# A helical minibinder against an Aspergillus DUF7907 protein

The target was a DUF7907 domain-containing protein from Aspergillus, and the sequence used may represent just one domain of it.

Target sequence: MFLSLASILLAAAPALSAPTTPYRYYLKSSTDLFLSSSMTFNGNTNYVLLTDKTLAQPLTLHASDGSITLDTSNVIGASSEAPVLLSNDKGLNDNYKLVVLGDQQSEDYTKGFSIDDDSGALSLDKEGFGGFVACTAAKGVKQVYWYSEGEGSGSLPVICDEVSFQRQWNLTATGSG

The site consisted mainly of strands and loops, which presented hydrophobic side chains among polar groups. The binder, a 63-residue miniprotein, lay across it chiefly through helix 1, with further contacts from helices 2 and 3.

Starting binder: SNPRLEYYLYVLIANYPPEEAIEKIRETIEKLKERGVDPEIVRRAEEILEEFKREVAAARAAQ

All structures and outcomes here were computed predictions of the interface, and none was measured in a laboratory. Each variant carried one binder replacement and was compared with the current lead, initially the starting design.

## Contacts across the three helices

The replacement p.Arg35Lys changed a helix 2 residue that rested against target Phe41. Predicted binding was essentially unchanged, and the starting design remained the lead. Lysine kept that contact and reached target Gly77, while the salt bridge from binder Glu51 to target Lys139 disappeared. Either long side chain could apparently lay its carbon stem against the ring.

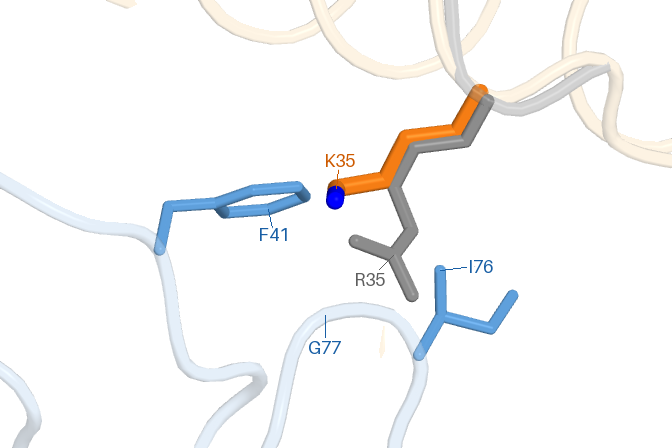
The p.Arg35Lys replacement near target Phe41 and Gly77, with the old side chain gray, the new one orange and target residues blue. In every panel, a dashed line is a polar contact in that particular model; only those that persist from model to model count as bonds in the text.

In helix 1, p.Tyr8Asp replaced a ring that contacted target Ser38, Met39 and Tyr47 and hydrogen-bonded to Asn44. The change was predicted to be harmless, though without benefit, and was not kept. Aspartate touched only Met39, bonding to its backbone. Binder Arg4 and Leu5 lost contacts while Tyr7 and Val11 gained some, so the shifts may have canceled out.

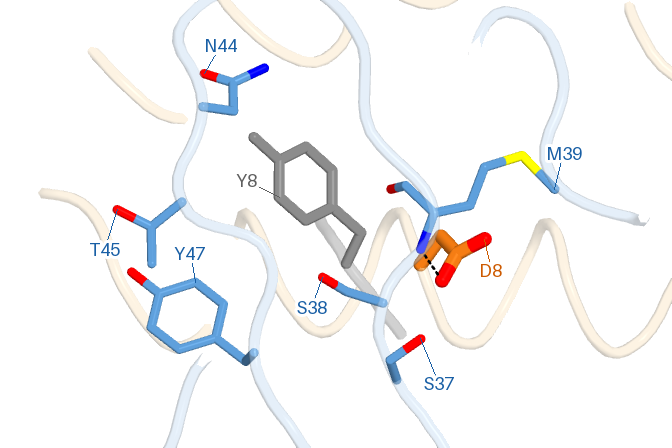
Binder p.Tyr8Asp beside target Ser38, Met39, Asn44 and Tyr47.

The helix 3 replacement p.Glu55Gln neutralized a residue that only grazed target Lys139. This variant ranked higher and became the current lead. Glutamine made no lasting target contact, and the binder's Glu51 salt bridge was lost. Elsewhere, binder Pro3 met target Leu55, binder Tyr10 met Ala138, and binder Lys31 bonded to Asn44. Any benefit was probably indirect, since the glutamine's own contacts did not explain it.

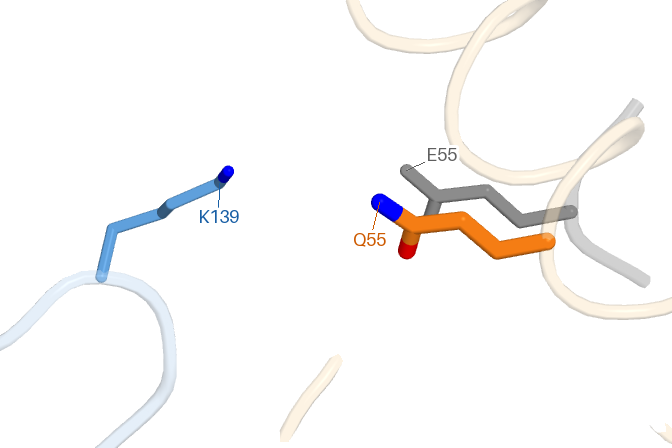
Binder p.Glu55Gln with target Lys139.

## The middle and far end of helix 1

Binder Tyr10 lay across target Ala138, Lys139 and Val141, and p.Tyr10Ala cut it back to a methyl group. Predicted binding was greatly reduced. Alanine scarcely reached Ala138, and new binder contacts around target Phe41 did not compensate. The ring had probably supplied a broad surface to cover this patch.

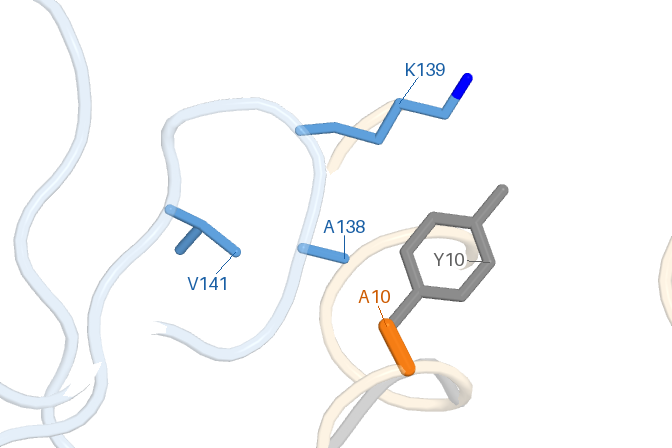
Binder p.Tyr10Ala opposite target Ala138, Lys139 and Val141.

With p.Tyr10Leu, the same patch was offered a branched aliphatic side chain in place of the ring. The calculation strongly disfavored it. Leucine just brushed target Val141, and binder Pro3, Arg4 and Tyr8 each lost a contact. Hydrophobicity alone seemed insufficient without tyrosine's reach and flat shape.

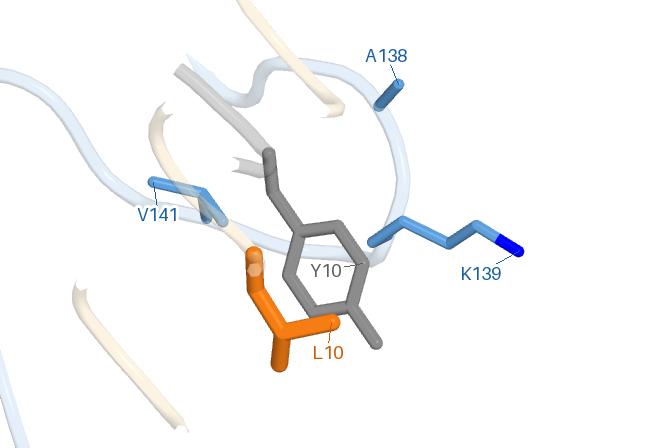
Binder p.Tyr10Leu opposite target Ala138, Lys139 and Val141.

At the end of helix 1, p.Asn15Arg replaced an amide that hydrogen-bonded to target Gln143 and Tyr145 in the current lead. Predicted binding was improved, and the variant took over as lead. Arginine gave up those bonds in this model and packed against target Tyr47 and Leu98. Its length probably gave access to surface beyond asparagine's reach.

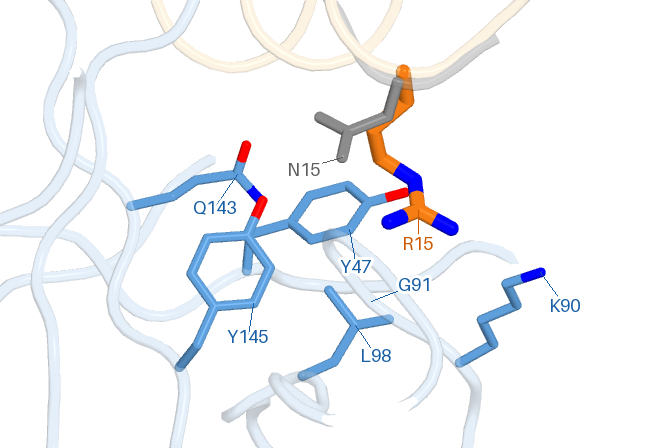
Binder p.Asn15Arg among target Tyr47, Leu98, Gln143 and Tyr145.

## The first turns of helix 1

Binder Pro3 sat against target Leu55, and p.Pro3Ala removed its ring. The variant ranked far lower. It could not be placed on the target with confidence, so its contacts were unknown. Proline may have both supplied a nonpolar contact and stiffened the start of the helix.

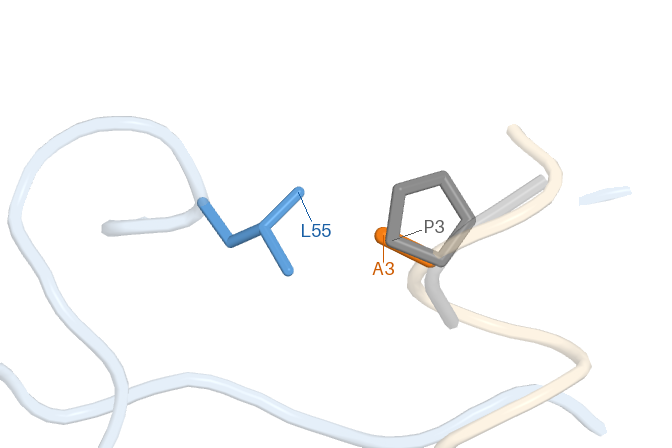
Binder p.Pro3Ala near target Leu55, superimposed on the lead's pose.

The replacement p.Leu5Ile exchanged a binder residue touching target Met39 for its isomer. It was predicted to be very harmful. Isoleucine still touched Met39, so the contacts left the loss unexplained. Branching next to the backbone may have suited the helix or the local fit less well.

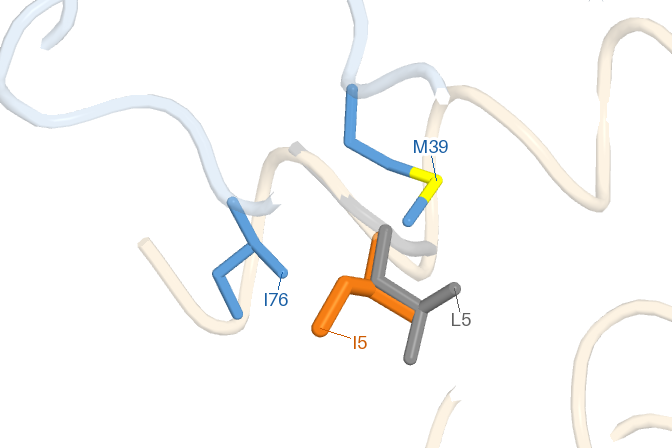
Binder p.Leu5Ile beside target Met39 and Ile76.

Binder Val11 nestled against target Tyr47 and Gln143, and p.Val11Asn put a polar amide there. Predicted binding was sharply reduced. No reliable binding arrangement emerged. Burying an amide costs its hydrogen bonds to water, and this spot may have offered no substitutes.

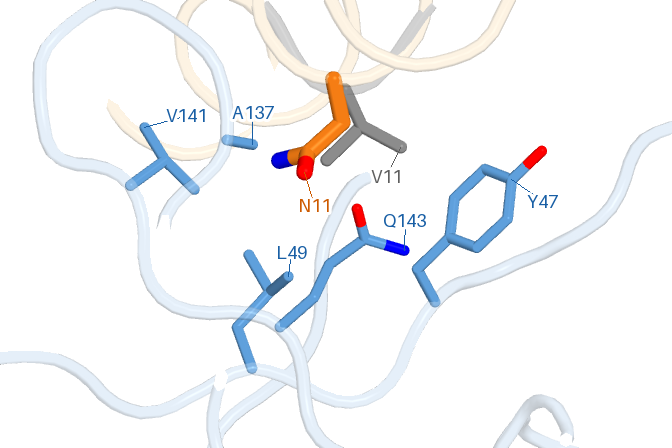
Binder p.Val11Asn, overlaid on the lead's pose, among target Tyr47, Leu49, Val141 and Gln143.

A longer amide faced the same target residues in p.Val11Gln. This variant ranked far below the current lead. Its position on the target was also uncertain. Together, the two amides suggested a preference for a compact nonpolar side chain, although no other hydrophobic residue was tested.

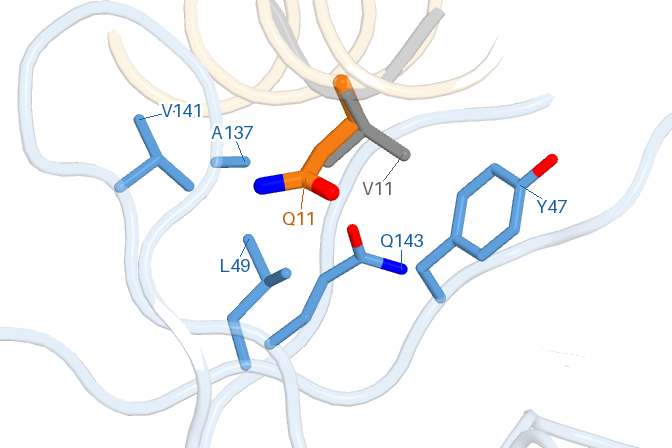
Binder p.Val11Gln, overlaid on the lead's pose, among target Tyr47, Leu49, Val141 and Gln143.

## Around target Tyr47 and Met39

In the loop after helix 1, p.Tyr16Phe removed the hydroxyl from a binder residue that only skimmed target Tyr47. The calculation was indifferent, and the lead stayed as it was. Phenylalanine made the same marginal contact, suggesting that the hydroxyl contributed little.

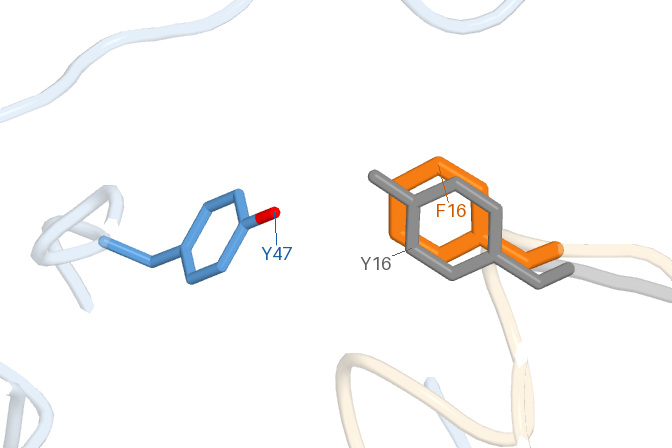
Binder p.Tyr16Phe next to target Tyr47.

The replacement p.Tyr8His put a smaller ring at a binder position that, in the current lead, contacted target Ser38, Met39 and Tyr47. It was predicted to be helpful and was carried forward. Histidine preserved those contacts and added a hydrogen bond to Ser38, while binder Arg4 regained its packing against that serine. Aspartate had bonded to the target but covered less of it, so the advantage plausibly lay in combining a ring with a well-placed polar atom.

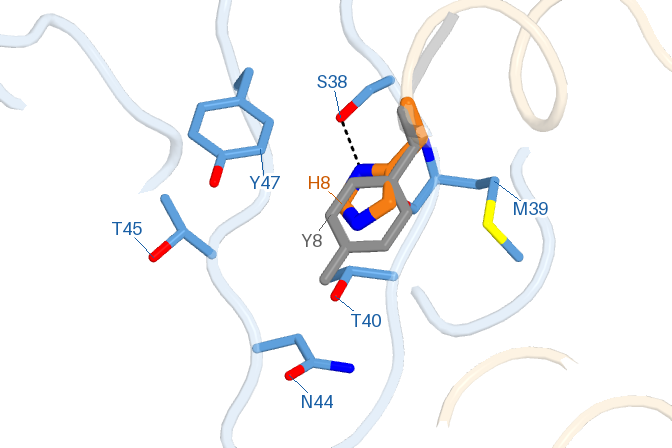
Binder p.Tyr8His beside target Ser38, Met39 and Tyr47.

With p.Leu5Arg, a long, charged side chain replaced the binder leucine lying against target Met39. The calculation heavily disfavored the variant. It yielded no trustworthy placement. Charge may have suited the methionine poorly, but the isoleucine result suggested that leucine's particular shape also mattered.

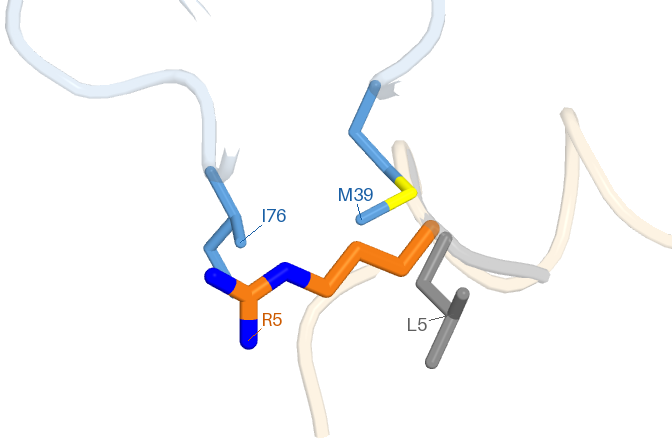
Binder p.Leu5Arg near target Met39 and Ile76, superimposed on the lead's pose.

## Target Lys139, Phe41 and the Ser36 strand

The replacement p.Tyr10Glu put an acid in place of the binder ring covering target Ala138, Lys139 and Val141. Predicted binding was severely reduced. Glutamate touched only Ala138 and formed no salt bridge with Lys139, while binder Arg4, Leu5 and Tyr7 lost contacts. Like alanine and leucine, it apparently could not span the patch.

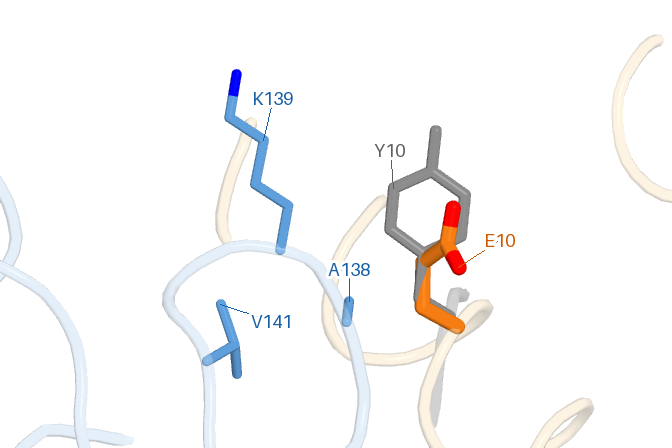
Binder p.Tyr10Glu opposite target Ala138, Lys139 and Val141.

In helix 2, p.Leu32Met straightened a branched side chain that leaned on target Phe41. The variant ranked lower and was set aside. Methionine retained the contact, which left the cause unclear, though its greater flexibility may have made ordering it more costly.

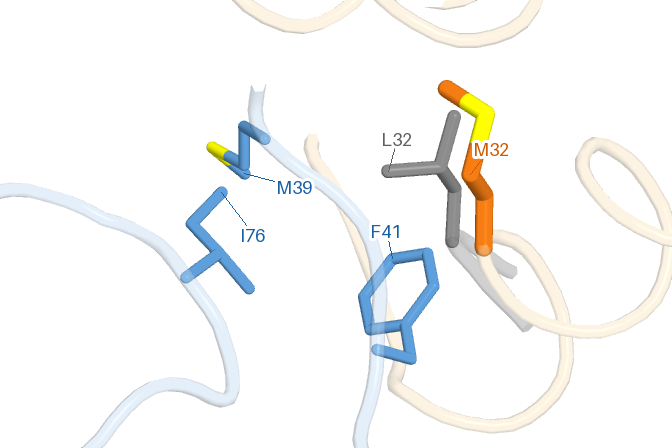
Binder p.Leu32Met near target Met39, Phe41 and Ile76.

Binder Arg4 hydrogen-bonded to target Ser36 and Gln57 and to the backbone of Ser37 and Leu55, while packing against Ser38, Leu55 and Gln57. Its replacement, p.Arg4Ile, was predicted to be highly harmful. The complex could no longer be modelled confidently. Isoleucine lacked both the length and the hydrogen-bond donors for this network, which had probably anchored the helix.

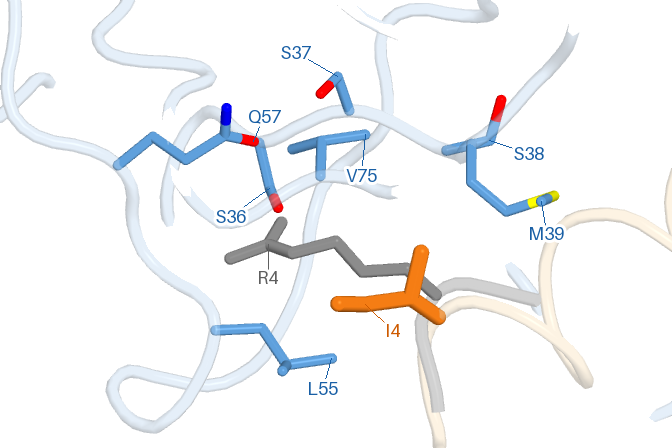
Binder p.Arg4Ile, overlaid on the lead's pose, among target Ser36, Ser37, Leu55 and Gln57.

## The interface as a whole

The best design combined p.Glu55Gln, p.Asn15Arg and p.Tyr8His. It ranked far higher than the starting design, with a confidently predicted interface.

Final binder: SNPRLEYHLYVLIARYPPEEAIEKIRETIEKLKERGVDPEIVRRAEEILEEFKRQVAAARAAQ

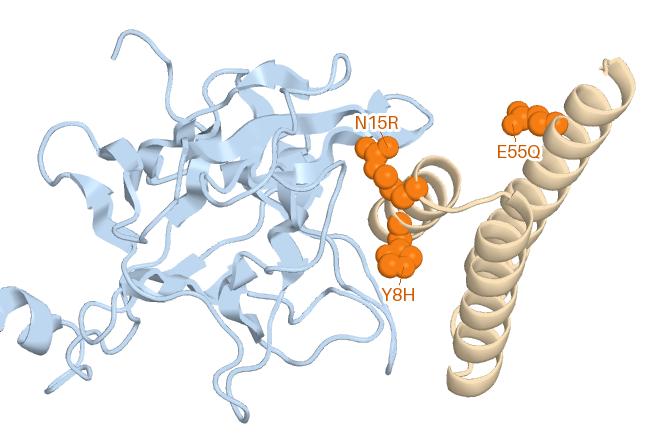
The final complex, with the target pale blue, the binder pale orange and side chains differing from the start shown as orange spheres.

Binder Arg15 sat differently in this model than when first introduced. It packed against target Leu92, Ala137 and Gln143, and hydrogen-bonded to Gln143, Tyr145 and the Thr136 backbone.

Overall, the predictions favored an interface carried by binder helix 1. It called for long, hydrogen-bonding arginines at positions 4 and 15, a small polar ring at 8 beside target Ser38, and a broad aromatic ring at 10 over target Ala138, Lys139 and Val141. Nonpolar contacts came from binder Pro3, Leu5 and Val11, and from Tyr7, which was never varied. Against target Phe41, the calculation preferred leucine to methionine at binder position 32 and accepted either arginine or lysine at 35. It also preferred glutamine to glutamate at the peripheral position 55.

The predictions argued against removing the ring at binder position 3 or 10, placing amides at 11, or exchanging Arg4 for a short hydrophobic residue. Charge at position 5 was disfavored too, and at 5 and 32 even conservative replacements of leucine reduced predicted binding.